Engineering a minibinder against oxidized purine nucleoside triphosphate hydrolase

The target, oxidized purine nucleoside triphosphate hydrolase from the PVC group of bacteria: MKFSEIDWAQWRPRETATLMFIRMDGMVLLIRKLQGMGAGLINAPGGRVDPGETPRQGAIREAQEELKVTPYEPTEAGVLDFEFTNGYSLRCHVFTAATYDGIPTETPEAIPLWIDEREMPYNQMWADDRVWMPLVLANRKFHGRFLFEDEQMLGCEIDVAPRAGVELAS

The starting binder, a 67-residue miniprotein: MTERERARRKLEKVMEHFEQAREAGLSPELQESLFRLLERVFSRYYRAYGDEELLEKYLRVKEDYER

Co-folded model of the target and the binder:
Amino acid sequence: MKFSEIDWAQWRPRETATLMFIRMDGMVLLIRKLQGMGAGLINAPGGRVDPGETPRQGAIREAQEELKVTPYEPTEAGVLDFEFTNGYSLRCHVFTAATYDGIPTETPEAIPLWIDEREMPYNQMWADDRVWMPLVLANRKFHGRFLFEDEQMLGCEIDVAPRAGVELAS
Amino acid sequence: MTERERARRKLEKVMEHFEQAREAGLSPELQESLFRLLERVFSRYYRAYGDEELLEKYLRVKEDYER
């Protein structure tokens, strides 16, 4: 399968997930995963949306579970559509928040890390992150589409909104 | 609460979190990331408002952490 063969107009995700970027003073709150898929890598906090939740509700719940913080008034920064050659598919809603309650807490599953936005450790992250995370940090709304075979990115396309006021497709 | 008071409270919480992580002996990676956050938040506060007493306190915390 090649990226050019995907009919994105008919595409539908099997699952929906979220990512939450909490930012303060040019720093962003990420995690180092200690267990599970991606252990040893740096990720944004997030996970799958539960039945009955909106993506926004799921993003807040995952931040509470993974970091012990409650983000305040998160806004959607973009959407990422992932197609896998094995037939799996995922839509990920990306959020940012400037304020939160609570204290980020180390757990057996993850270490919270404040990272300088100018020094993002892309070589310790998933391969797609360097493609779209700069847009989050630049406050540019986007819709990314990706084809993966296992951990290898086979192709991608990123649509970036004009500044302010243009909604991207959900 | 004024913008300065809000900024001061943020700085105090970050400093407290860093010192708690050190006292509890949490992972070195977390301690380092909290110190980098403290540096950024302090720099921004000091650039906006000064405060030589806070500068002296910050420099002592930094020296103690870095040996």

The site combined hydrophobic target residues, including Met24, Met27, Ile103 and the strand from Ile111 to Trp114, with the charged Asp25, Arg32, Glu106 and Asp116. The binder met it with two helices and their connecting loop. All structures and outcomes here were computer predictions, not measurements. Each variant was built on the template, the best binder so far, and compared with it.

The first variant, L30R+L37R+R44Y, altered helix 2, where Leu30 had touched target Pro112, Leu37 had nestled against target Met24, Met27 and Trp114, and Arg44 had formed a salt bridge with target Asp25. The outcome was a large loss of predicted binding. No reliable bound arrangement emerged, plausibly because two charges had been placed against nonpolar surface.

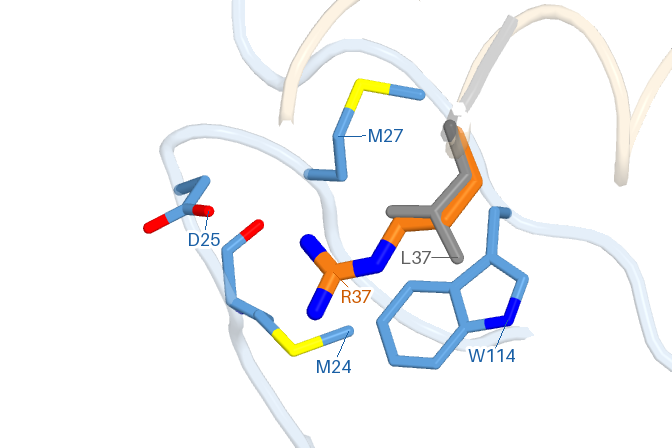
L37R laid onto the template's pose near target Met24, Met27 and Trp114, with the old side chain gray, the new one orange and target residues blue. Only one of the repeated predictions is pictured each time, with dashes for its possible hydrogen bonds; the text counts only contacts that most of the models share.

S33E+L37H+R44A replaced Leu37 and Arg44 again, along with helix 2's Ser33, which had lain against target Leu113 and Trp114 and hydrogen-bonded to the latter's backbone. With these in place, predicted binding fell steeply. The binder could not be placed with confidence; glutamate may have crowded the strand, and histidine was probably too polar for leucine's patch.

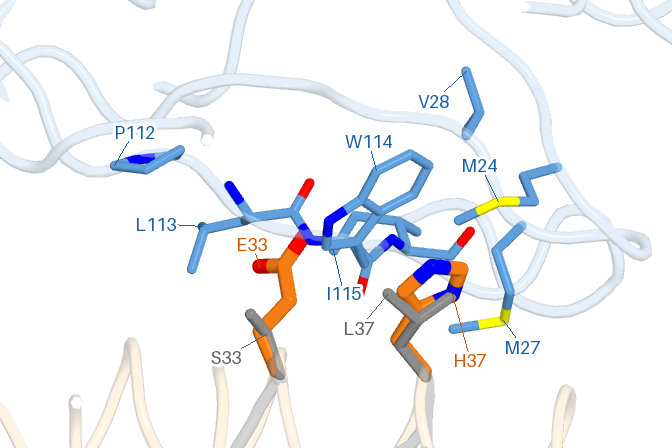
S33E and L37H laid onto the template's pose near target Met24, Met27, Leu113 and Trp114.

L26F+L30A+L37E changed the loop's Leu26, which had grazed target Glu106, and the leucines facing target Pro112 and the methionine patch. The predicted result was a large loss of affinity. Again the pose was uncertain, likely because hydrophobic contact was removed and a carboxylate is costly to bury.

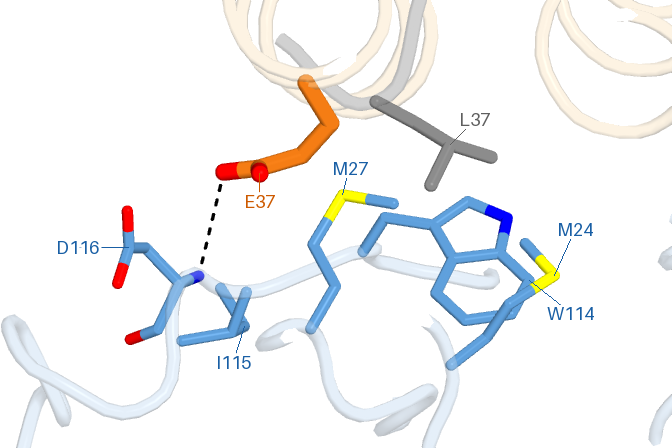
L37E beside target Met24, Met27 and Trp114.

S27N+R44W replaced the loop's Ser27, hydrogen-bonded to target Glu106, and Arg44, paired with target Asp25. It made no real difference to modelled binding, and the starting design remained the template. Asn27 rested on target Ile111, while Trp44 found no lasting partner. Either the salt bridge was dispensable or the two substitutions offset each other.

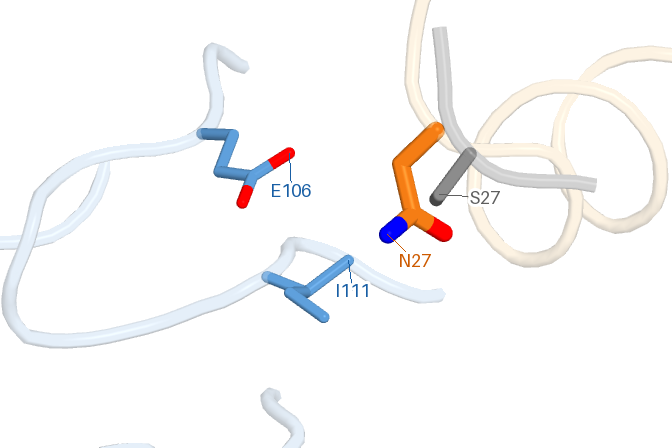
S27N beside target Glu106 and Ile111.

K10T+L30V+R40H involved both helices. Lys10 in helix 1 had touched target Met24 and paired with Asp25, and Leu30 had met target Pro112. Arg40 in helix 2 had lain along target Asp25 and Met27, bonding to the Asp25 backbone and pairing with Asp116. The computed call was that binding was sharply down. Val30 kept its contact and His40 the backbone bond, but both salt bridges vanished and Ser33 no longer pressed against target Trp114. The missing ion pairs were a likely cause.

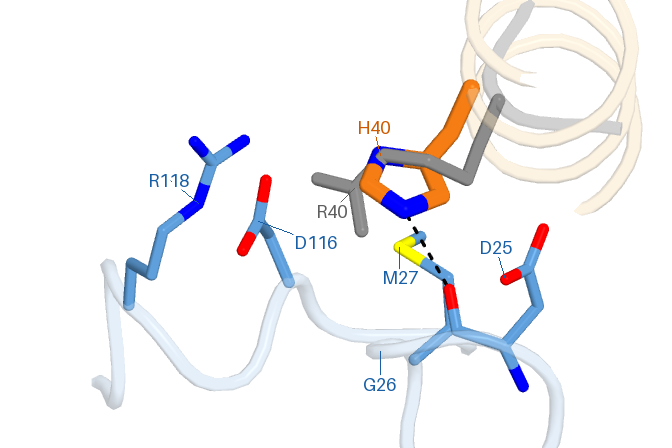
R40H beside target Asp25, Met27, Asp116 and Arg118.

E29R+L30Y changed helix 2's Glu29, which had paired with target Arg32 and touched Leu113, and the leucine over target Pro112. The outcome was a loss of predicted binding. Tyr30 kept the proline contact and bonded to the backbone of target Pro104, and binder Leu34 reached target Trp114. However, Arg29 now faced target Arg32, and that repulsion probably outweighed the additions.

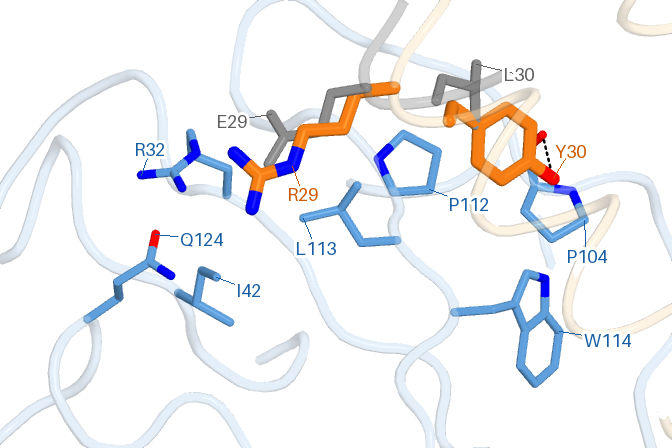
E29R and L30Y beside target Arg32, Pro104, Pro112 and Leu113.

S33V+R40F removed the side chains that had hydrogen-bonded to the target backbone at Trp114 and Asp25. With this pair in place, modelled binding fell far below the template's. No dependable pose was found, perhaps because neither nonpolar replacement could supply those bonds or pair with target Asp116.

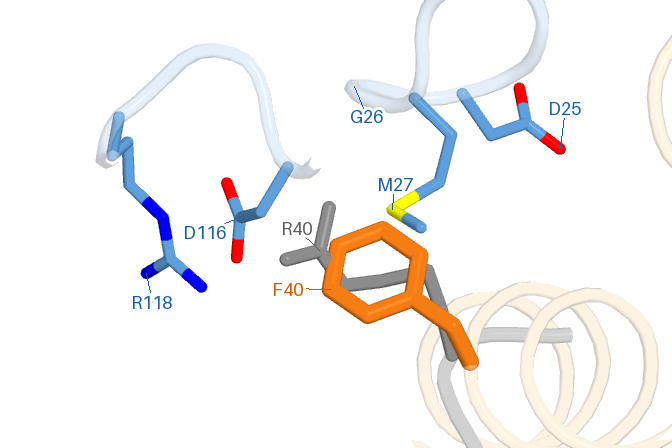
R40F beside target Asp25, Met27 and Asp116.

L26S+S27N altered the loop, where Leu26 had brushed target Glu106 and Ser27 had bonded to it. The prediction was a gain of affinity, and this variant became the template. Ser26 made no stable target contact, while Asn27 again lay against target Ile111. Serine may have suited the loop better than leucine, or R44W may earlier have masked a benefit of Asn27.

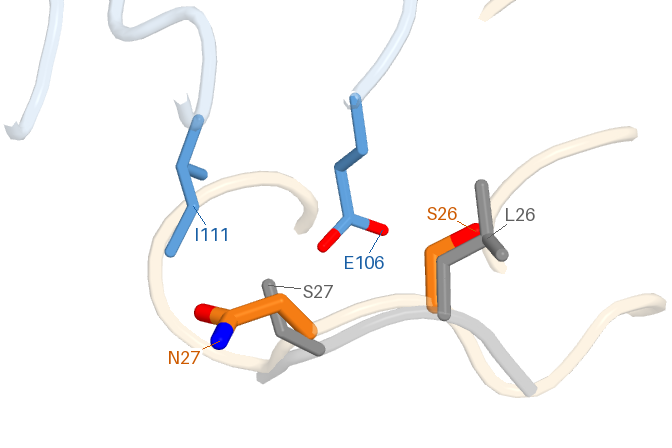
L26S and S27N beside target Glu106 and Ile111.

S33M+R40I again replaced the serine bonded to target Trp114 and the arginine spanning target Asp25 and Asp116. It hurt predicted binding badly. The lack of a credible pose, as with S33V+R40F, suggested that at least one of these positions needed its polar side chain.

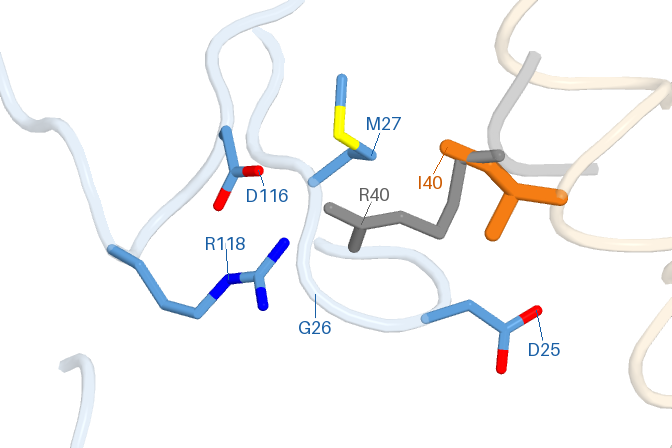
R40I beside target Asp25, Met27 and Asp116.

N27D+L30F changed the residues resting on target Ile111 and Pro112, respectively. Here the computed call was that binding was up, and both substitutions entered the template. Asp27 stayed on target Ile111 and made a backbone hydrogen bond with Glu106, despite their like charges. Phe30 covered target Glu106 as well as Pro112. The broader ring and the new bond could each have contributed.

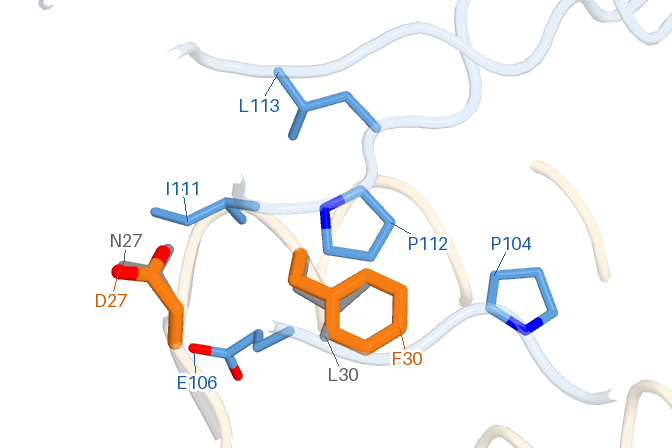
N27D and L30F beside target Glu106, Ile111 and Pro112.

D27L+V41K+R44F replaced that aspartate and two helix 2 residues that had touched target Asp25. The outcome was a large loss of predicted binding. Leu27 kept the backbone bond, and Phe44 touched target Asp25 without a salt bridge. Lys41 engaged target Met24 and Asp25, but binder Lys10 lost both. The new lysine may simply have displaced the old one, although losing Asp27 could also have mattered.

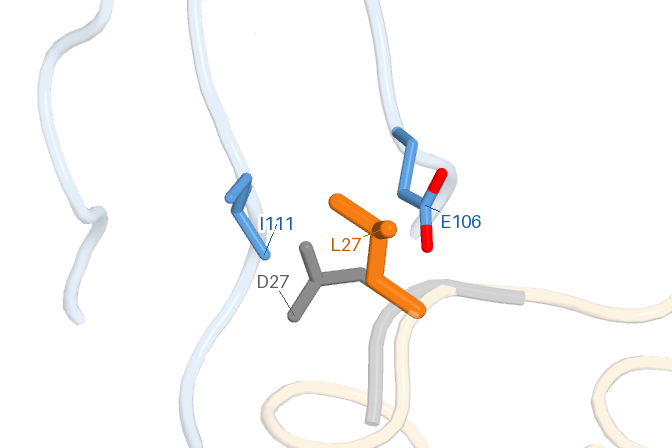
D27L beside target Glu106 and Ile111.

D27S+E29R+F30L restored two starting residues where the template had met target Glu106, Ile111 and Pro112, and reversed the charge paired with target Arg32. With these in place, predicted binding fell sharply. Ser27 bonded to target Glu106, Leu30 reached only Pro112, and binder His17 and Ser33 lost touch with target Pro104 and Leu113, respectively. Repulsion at Arg29 and reduced packing probably outweighed new contacts with target Met24, Tyr100 and Ile103.

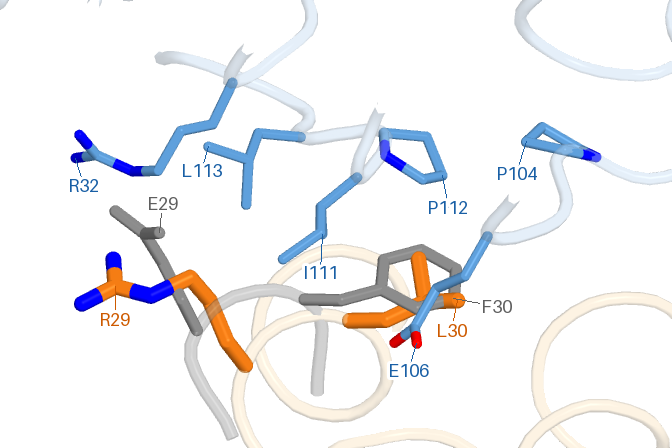
E29R and F30L beside target Arg32, Glu106, Pro112 and Leu113.

R4E+K13S+H17Q lay in helix 1. Arg4 and Lys13 had made no lasting target contact, whereas His17 had touched target Ile103 and Pro104 and bonded to the proline's backbone. The predicted result was a gain of affinity, and the variant became the template. Gln17 retained only target Ile103, which Ser13 skimmed, and Phe30 now also reached target Ile111. These contacts did not clearly explain the gain; a small shift in seating or the reduced positive charge might have helped.

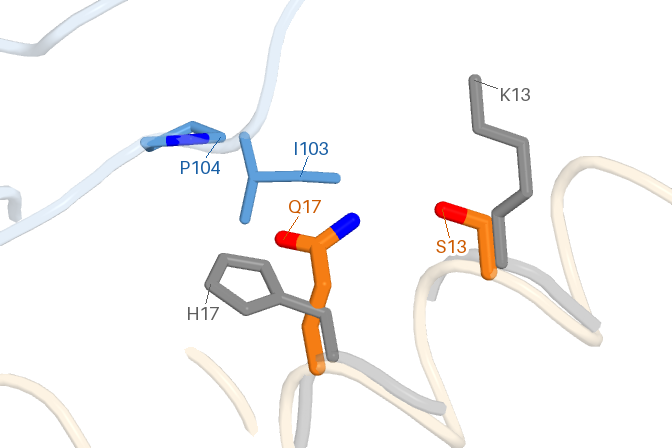
K13S and H17Q beside target Ile103 and Pro104.

K10F+Q17V+E29W replaced the partners of target Asp25, Ile103 and Arg32, in that order. It weakened modelled binding. Phe10 lay against target Met24, Tyr100 and Ile103, Val17 stayed on target Ile103, and Trp29 spread over target Ile42, Leu113 and Ile115. The added hydrophobic contact apparently failed to repay the lost salt bridges and Phe30's withdrawal from target Ile111.

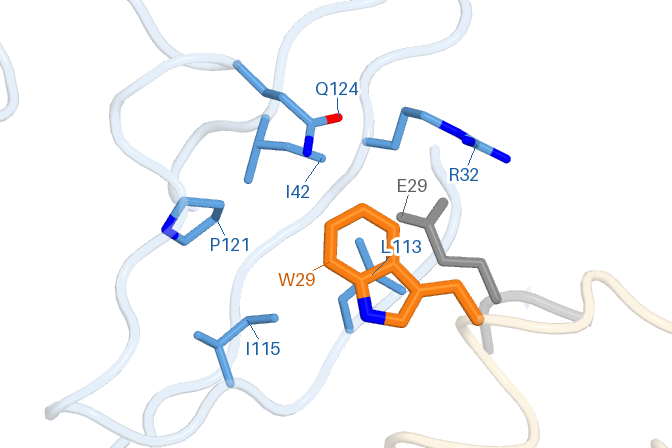
E29W beside target Arg32, Ile42, Leu113 and Ile115.

Q17K+D27S changed the glutamine on target Ile103 and the aspartate beside target Glu106 and Ile111. The computed call was that binding was far down. Yet Lys17 added hydrogen bonds to target Thr105 and the Pro104 backbone, and Ser27 added one to target Glu106. Phe30 did slip off target Ile111, but the contacts left the size of the drop unexplained.

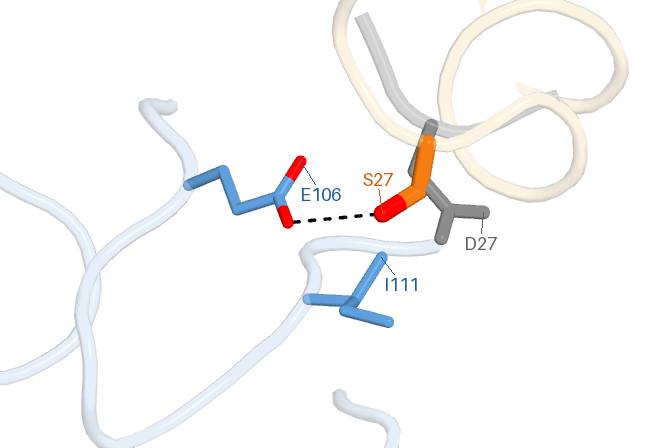
D27S beside target Glu106 and Ile111.

R36F+V41H altered helix 2, where Arg36 had grazed target Met27 and Val41 had rested on target Asp25. The outcome was a large loss of predicted binding. Phe36 found no stable partner and His41 bonded to target Asp25, while Arg40 lost its packing there and Phe30 left target Ile111. The bulkier residue at position 41 may have unsettled its neighbors, though R36F could have shared the blame.

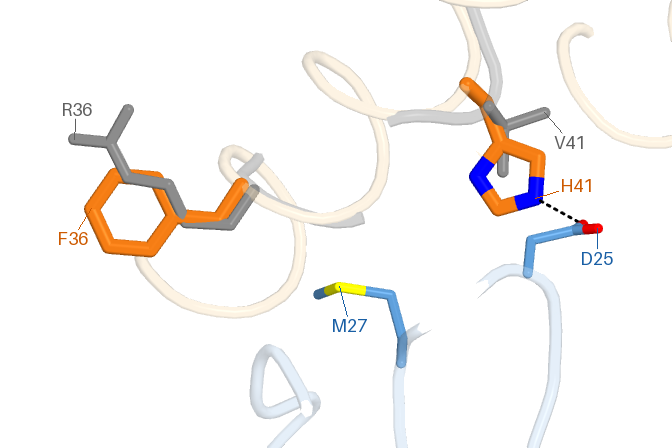
R36F and V41H beside target Asp25 and Met27.

E29R+F30R+R40H replaced the partners of target Arg32 and Asp116, along with the ring covering target Glu106, Ile111 and Pro112. With all three in place, predicted binding fell steeply. No trustworthy pose remained, probably because the salt bridges were removed while a charge was set against the proline.

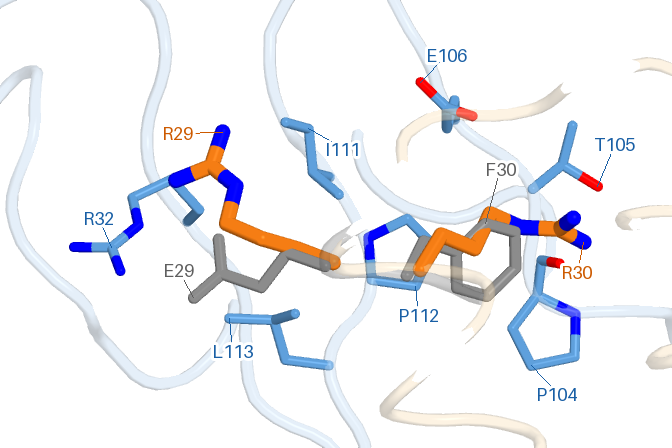
E29R and F30R laid onto the template's pose near target Arg32, Glu106, Ile111 and Pro112.

Q17D+E29D+F30Y changed the glutamine on target Ile103, the glutamate paired with target Arg32 and the ring over target Pro112. The prediction was a loss of affinity. Asp17 bonded to target Tyr100, but Asp29 made no salt bridge, presumably being too short. Tyr30 again bonded to the target Pro104 backbone and kept Pro112, while giving up Glu106 and Ile111. Its hydroxyl may have drawn the ring out of position.

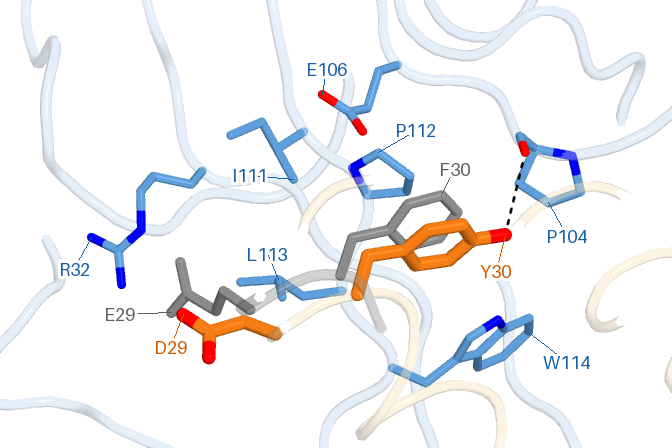
E29D and F30Y beside target Arg32, Pro104, Pro112 and Leu113.

The best design was therefore the standing template, which differed from the start by R4E+K13S+H17Q+L26S+S27D+L30F. Its interface was modelled with confidence, and its predicted binding was far better than the starting design's.

Final sequence: MTEEERARRKLESVMEQFEQAREAGSDPEFQESLFRLLERVFSRYYRAYGDEELLEKYLRVKEDYER

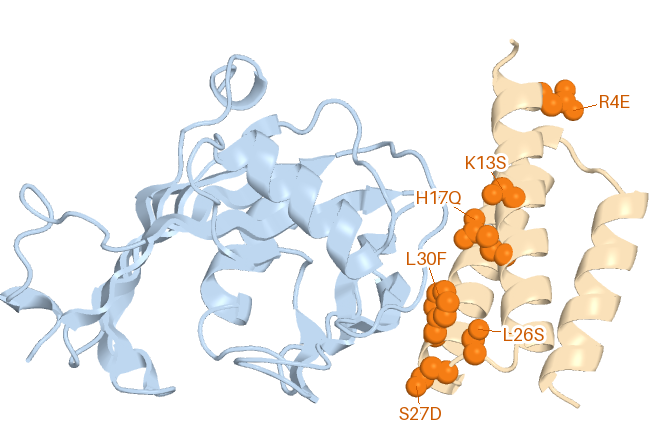
The final complex, with the target pale blue, the binder pale orange and side chains that differ from the start as orange spheres.

Because substitutions always came in groups, the preferences of single positions remained inferences. The predictions favored a binder with a hydrophobic center on helix 2: Phe30 over target Ile111 and Pro112, and Leu37 against target Met24, Met27 and Trp114, with the small Ser33 bonding to the target backbone between them. Around it they favored long, complementary charged side chains, namely Glu29 for target Arg32, Arg40 for target Asp116, and Lys10 for target Asp25, where Arg44 seemed less essential. They also favored a compact Val41, Ser26 and Asp27 in the loop, and neutral Gln17 in company with Glu4 and Ser13. They disfavored variants that put charge or histidine into the hydrophobic center, arginine opposite target Arg32, or nonpolar residues at both 33 and 40, and extra contacts were no assurance of better predicted binding.